# Editing a minibinder against the BRWD1 bromodomain

The starting design is a 63-residue minibinder that lays two helices against a bromodomain of Bromodomain and WD repeat-containing protein 1 (BRWD1). All structures and binding outcomes here are computed, and none comes from a measurement.

Target sequence: YVESNWKKQCKELVNLIFQCEDSEPFRQPVDLVEYPDYRDIIDTPMDFGTVRETLDAGNYDSPLEFCKDIRLIFSNAKAYTPNKRSKIYSMTLRLSALFEEKMKKI

Starting design: QESPEERRARLLQRMALRLMQRLYERETGGPYPPGTSLEQLSPAARREFERRTRNIERYLARQ

Folding the sequences together gives this model.
């Protein structure tokens, strides 16, 4: 009862997300060579790799901070994607639904 | 072809910027505005930012 349980649960959730095929576009920063206008639209890039490193470094103070960064990944994807019928948009929606379901227990 | 050192530096930069934003939001209750700098944080929050950034640097150097 000395060690925080939420850090372990968040680590397990990130590991689960990395195993999901739907996370593939979001595992590393968006490539600005492929998407040269990305920063015109997105103020704060975020990705699951950066979240994992932040968590492993002990640099989240609460599950809310972790949750906000994950939600930022999804809101960035929705804001940048012009076609809501795209594969990327559908992957975002499915992964977001899975995340929110699991996050309720943390 | 990014070197490991360049990758770590960019990761540190992303983590540090996000840390500053979180400290600002914790302190003010509001969202981080564009153009916000460390000077908008209290002296205590700036010391916390500097301490935690050094911890991130040490963590990344071990990877």
């Amino acid at each position: 009862y000395v060690e925080s349980n939420w850090k372990k649960q968040c680590k397990e959730l990130v590991n689960l997300i990395f195993q999901c095929e739907d996370s593939e576009p979001f595992r590393q920063p968006v490539d600005l060579v492929e998407y040269p206008d990305y920063r015109d639209i997105i103020d704060t890039p975020m990705d699951f790799g950066t979240v994992r490193e932040t968590l492993d470094a002990g640099n989240y103070d609460s599950p809310l901070e972790f949750c906000k960064d994950i939600r930022l990944i999804f809101s960035n994807a929705k804001a940048y994607t012009p076609n809501k019928r795209s594969k990327i948009y559908s992957m975002t929606l499915r992964l977001s639904a899975l995340f929110e379901e699991k996050m309720k227990k943390i | 072809q990014e070197s490991p050192e360049e990758r770590r530096a960019r990761l540190l930069q992303r983590m540090a910027l996000r840390l500053m934003q979180r400290l600002y939001e914790r302190e003010t209750g509001g969202p981080y505005p564009p153009g916000t700098s460390l000077e908008q944080l209290s002296p205590a929050a700036r010391r916390e930012f500097e301490r935690r950034t050094r911890n991130i640097e040490r963590y990344l150097a071990r990877q």

On the binder's first helix, L11 and M15 cover target T50, E53 and T54, while R14 rests against target P29 and T50. Binder R18 lies on target M46 and forms a salt bridge with target D69. Binder R22 pairs with target E65 and D69, leans on Y60 and hydrogen-bonds to the N59 backbone.

On the second helix, binder R52 and I56 meet target N59, and R52 also pairs with target D61. Binder Y59 hydrogen-bonds to target E53 and lies over D56 and A57.

## Trial 1: M15V/P33D

At a quick pass, M15V/P33D seems to hurt predicted binding greatly. Binder M15 reaches across target E53 and T54, whereas the shorter valine only grazes target T50, T54 and N59. Binder Y59 also loses its hydrogen bond. Loop position 33 has no steady contact before or after, so lost packing at 15 is the likelier cause. Neither edit is kept.

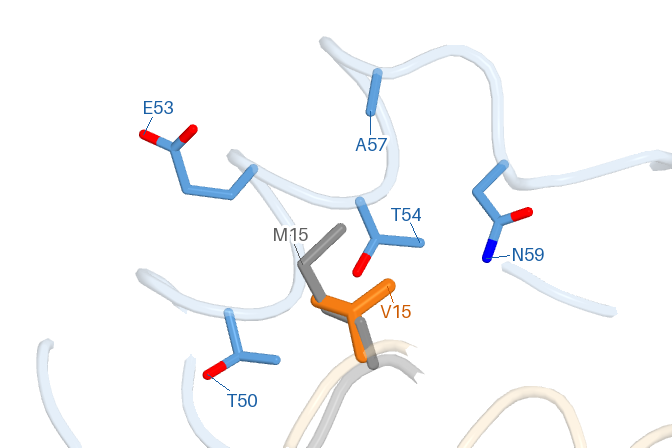
M15V beside target T50, E53, T54 and N59, with the old side chain gray, the new one orange and target residues blue. These views use one predicted model apiece and draw its polar contacts as dashes; the text follows the consensus of the predictions, so the two can differ.

## Trial 2: L11N/I56T

A check of L11N/I56T flags predicted affinity as sharply down. Leucine covers target T50 and E53, but the polar asparagine hardly reaches E53. Binder T56 trades packing against target N59 for a hydrogen bond. Both edits remove nonpolar contact, so either could be responsible, and the starting design remains the running best.

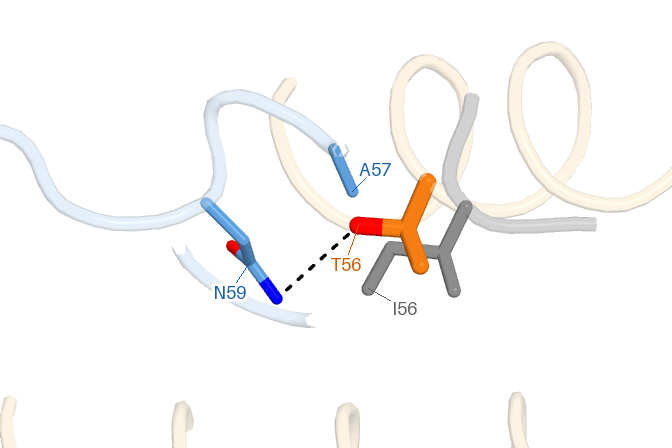
I56T beside target A57 and N59.

## Trial 3: L17E/T28S/Y59H

Taken as a set, L17E/T28S/Y59H appears to disfavor modelled binding strongly. Of the original binder residues, only Y59 holds the target, at E53, D56 and A57. The variant cannot be placed reliably, so its contacts cannot single out a cause. The set is dropped.

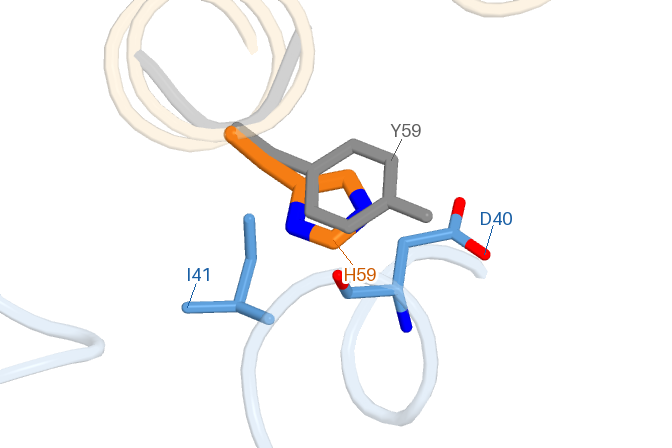
Y59H near target D40 and I41, with the old binder overlaid on the new pose.

## Trial 4: R14A/L17E/T28S

Per the model, binding after R14A/L17E/T28S moves far below the running best. Alanine lacks the long side chain that binder R14 lays against target P29 and T50, and no dependable pose emerges. However, L17E/T28S is shared with the previous trial and could account for both results. The edits are discarded.

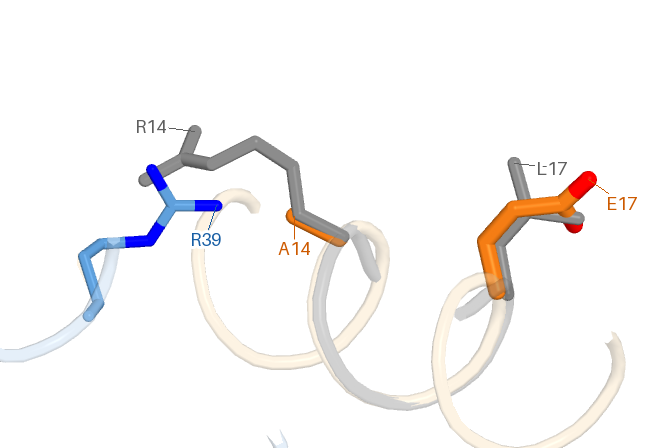
R14A and L17E with target R39, the old binder overlaid on the new pose.

## Trial 5: E50R/T53A

On a first look, E50R/T53A seems to hurt predicted binding badly. Neither binder position has a steady target contact beforehand, yet the variant's placement becomes uncertain. The contacts do not explain this, though a disturbance of the second helix is possible. The starting design stays.

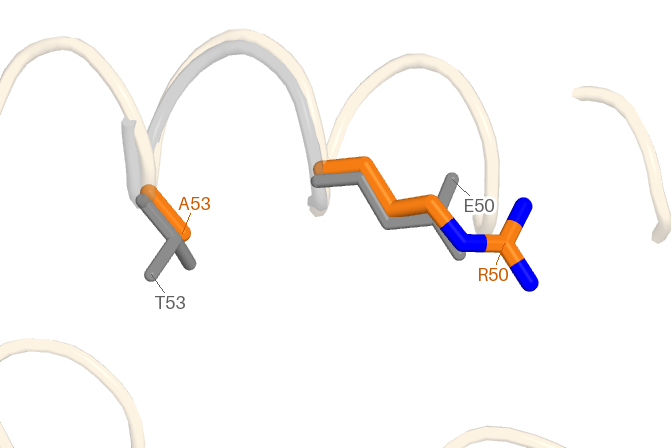
E50R and T53A, the old binder overlaid on the new pose, with no target residue close enough to draw.

## Trial 6: G30Q

For G30Q, the check on predicted affinity reads up. This binder loop position makes no lasting target contact with either side chain. Glycine allows unusual backbone freedom, so glutamine may help by restraining the loop between the helices. G30Q is carried forward.

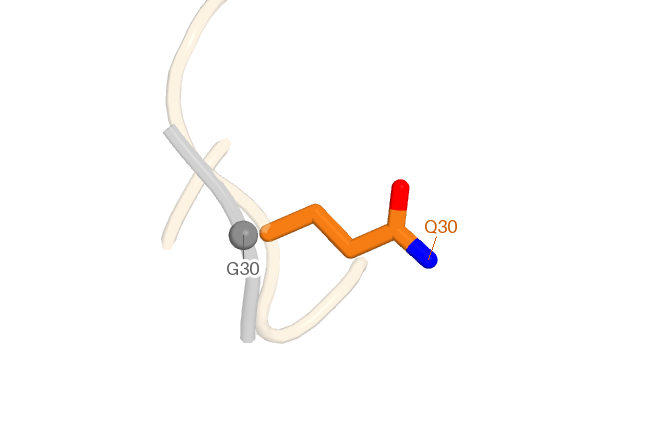
G30Q, with no target residue close enough to draw.

## Trial 7: Q13R/M15I

Taken together, Q13R/M15I appears to disfavor computed binding strongly. Binder position 13 stays off the target, while I15 gives up methionine's hold on target E53 and T54 and merely brushes N59. The pose shifts: binder R7 and R10 gain salt bridges to target E53, but binder L11 loses its packing. Isoleucine, like valine, branches near the backbone and may fit poorly here. Both edits are dropped.

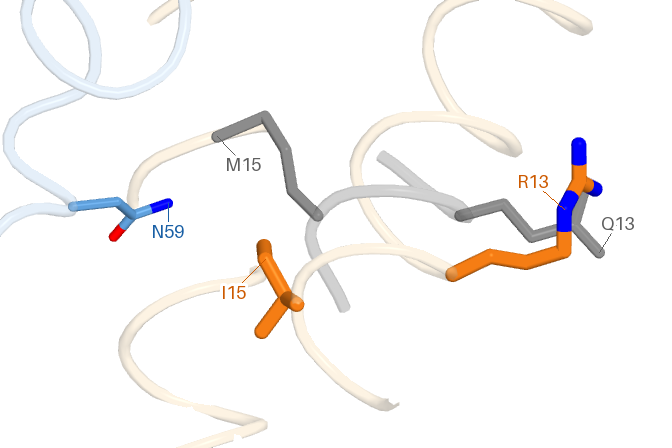
M15I and Q13R with target N59, the old binder overlaid on the new pose.

## Trial 8: E6A/Y59H

Per the model, binding after E6A/Y59H moves slightly upward. Histidine keeps tyrosine's hydrogen bond to target E53 and its packing against D56 and A57, doing the same work with a smaller ring. Binder position 6 has no steady contact, though removing a negative charge may suit this acidic surface. This trial cannot separate the two effects, and both edits join G30Q in the running best.

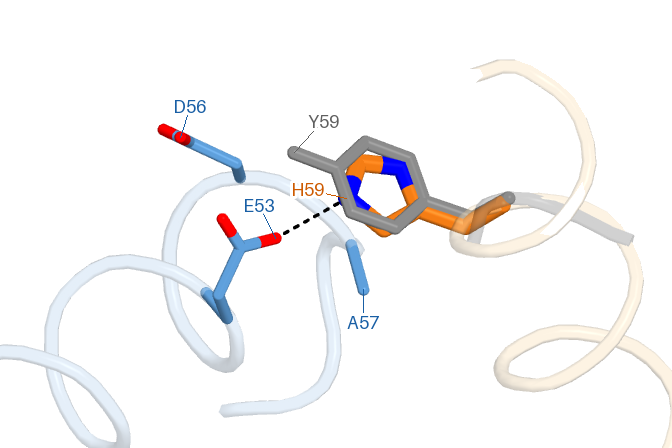
Y59H beside target E53, D56 and A57.

## Trial 9: A61R

At a quick pass, A61R seems neutral for predicted binding. Neither side chain at binder position 61 engages the target. Elsewhere, binder R7 gains a salt bridge to target E53 and some packing is added, while binder R14 loses a hydrogen bond to target T50. These changes may offset each other, and the edit is not kept.

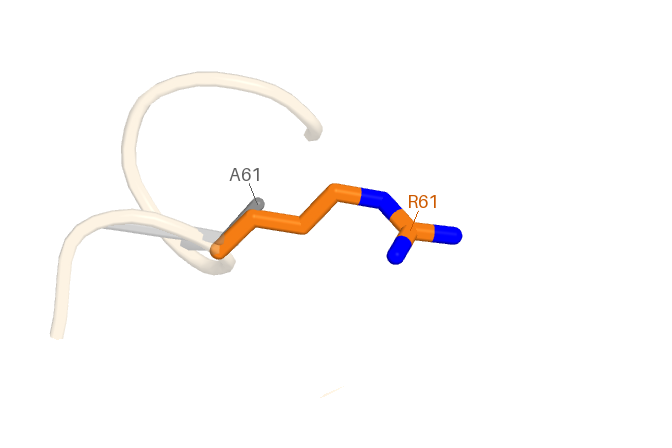
A61R, with no target residue close enough to draw.

## Trial 10: L11Y/R22L

A check of L11Y/R22L flags predicted affinity as far down. Leucine cannot reproduce binder R22's salt bridges to target E65 and D69 or its hydrogen bond to the N59 backbone. Tyrosine adds bulk where binder L11 meets target T50 and E53. Either change might explain why no reliable pose is found, and neither is retained.

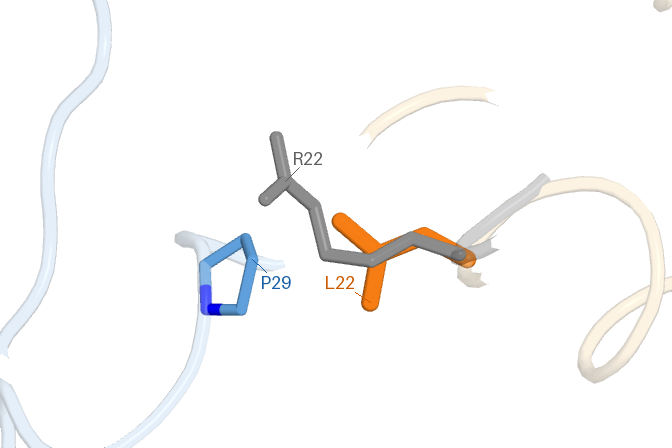
R22L near target P29, with the old binder overlaid on the new pose.

## Trial 11: R18A/R22Q/H59Y

As a group, R18A/R22Q/H59Y appears to disfavor modelled binding heavily. The binder loses both positive charges that face target D69, one of which also serves E65, and its placement becomes unreliable. Glutamine can form hydrogen bonds but not salt bridges. Lost charge pairing is a plausible cause, although the return to tyrosine may contribute. The running best stands.

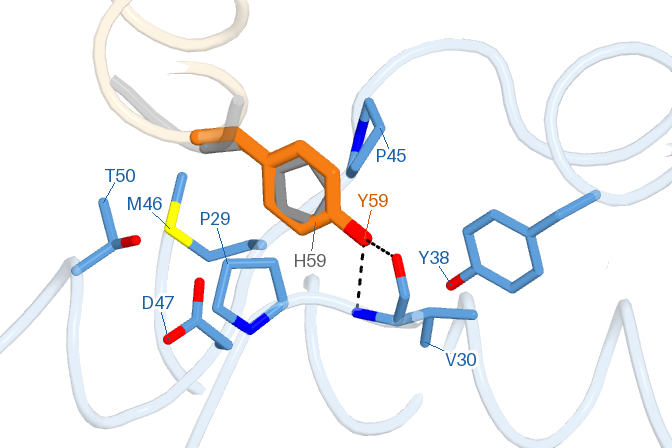
H59Y near target P29, Y38, P45, M46 and D47, with the old binder overlaid on the new pose.

## Trial 12: H59Y

Per the model, binding after H59Y moves downward from the running best. Both rings hydrogen-bond to target E53 and lie against D56 and A57, and the variant even adds packing at target L72 and T44, so the contacts do not explain the decline. This single edit does isolate binder position 59: histidine is favored in this background, and it stays.

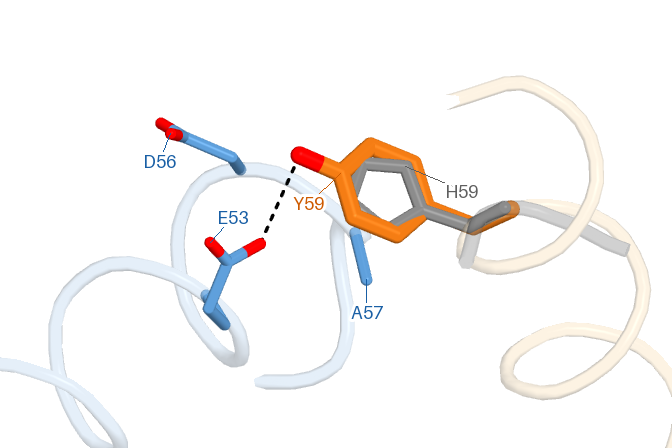
H59Y beside target E53, D56 and A57.

## Trial 13: M15F/I56T

On a first look, M15F/I56T seems to hurt predicted binding severely. Binder F15 retains target E53 and T54 and extends to A57 and N59, while binder T56 adds a hydrogen bond to target N59. However, binder L11 leaves target T50, and binder R14 loses target P29 and its salt bridge with D47. The rigid ring may displace its neighbors, but I56T, also present in trial 2, could share the blame. Neither is kept.

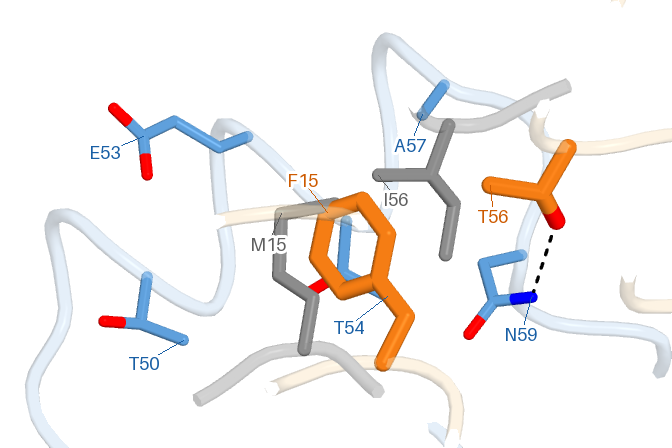
M15F and I56T beside target T50, E53, T54, A57 and N59.

## Trial 14: R18M/L19T/Q63K

For R18M/L19T/Q63K, the check on predicted affinity reads sharply down. Binder M18 rests on target T50, giving up arginine's contact with target M46 and salt bridge with D69. Binder T19 loses a faint touch on target N59, and binder K63 replaces a hydrogen bond to target E53 with a salt bridge. Binder L11 and R14 also lose contacts. A charge pair at the chain end probably cannot replace one in mid-interface. The set is dropped.

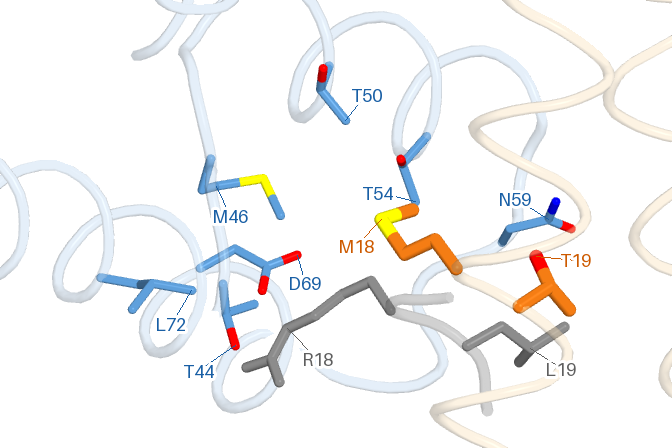
R18M and L19T among target M46, T50, T54, N59 and D69.

## Trial 15: R18N/R22W/H59N

Taken together, R18N/R22W/H59N appears to disfavor computed binding strongly. Neutral side chains replace the binder arginines facing target E65 and D69, and the ring over target D56 and A57 disappears. No trustworthy pose remains. The result fits a need for those charges without isolating it, and the running best is unchanged.

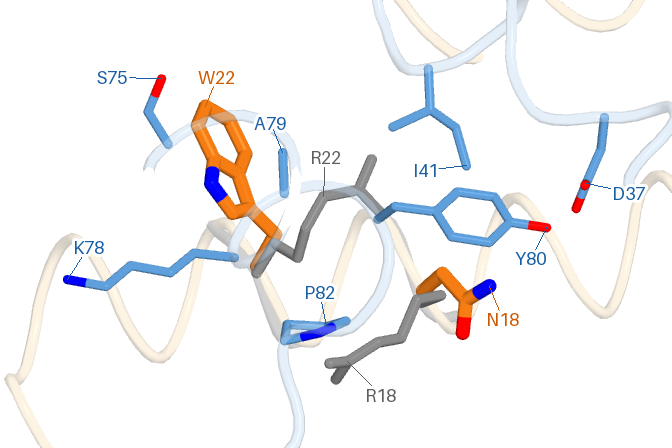
R22W and R18N near target D37, I41, S75, K78 and Y80, with the old binder overlaid on the new pose.

## Trial 16: L17S/P33R/Q40N

Per the model, binding after L17S/P33R/Q40N moves upward. None of these binder positions steadily touches the target before or after. Binder P34 now rests on target D43, while binder R18 loses packing against target D69 but keeps the salt bridge. A rearranged loop may be helping, although no single edit can be credited. All three are carried forward.

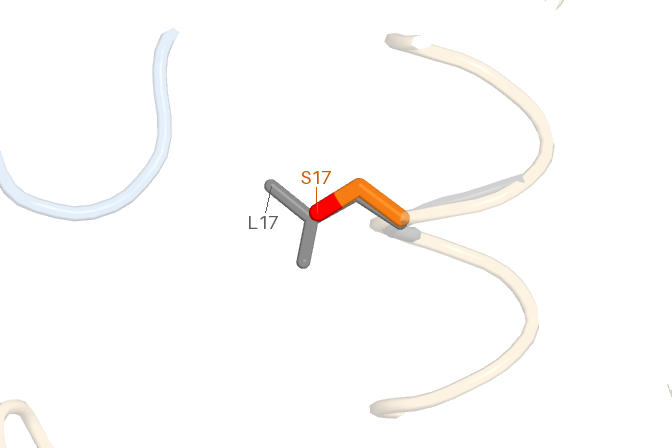
L17S, with no target residue close enough to draw.

## The final design: E6A/L17S/G30Q/P33R/Q40N/Y59H

The overall best design is: QESPEARRARLLQRMASRLMQRLYERETGQPYRPGTSLENLSPAARREFERRTRNIERHLARQ

Its predicted binding is far better than the starting design's, and its interface is modelled with confidence. Of the edited residues, only H59 steadily contacts the target.

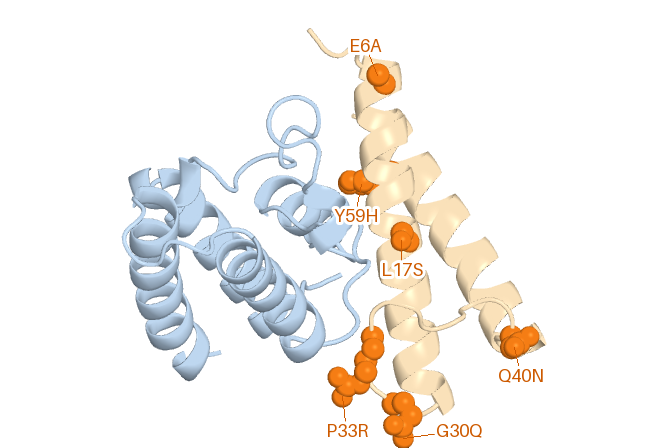
The final complex, with the target pale blue, the binder pale orange and side chains that differ from the start as orange spheres.

## What this target wants from a binder

The predictions favor long, positively charged side chains facing the target's acids: binder R18 at target D69, R22 at E65 and D69, R14 at D47, and R52 at D61. Against target T50, E53 and T54, they favor leucine at binder position 11 and flexible, unbranched methionine at 15. On the second helix, they favor keeping nonpolar I56 against target N59 and placing histidine at 59 beside target E53. Binder Q21, Y32 and P34 extend the interface to target D43 and T44.

The changes to avoid appear to be removing the charge at binder positions 14, 18 or 22, placing branched or aromatic residues at 15, and making 11 or 56 polar. Each comes bundled with other edits, so these cautions are inferences. The predictions favor preserving this core while varying the connecting loop and other positions off the interface, though even there, as E50R/T53A shows, an edit can be costly.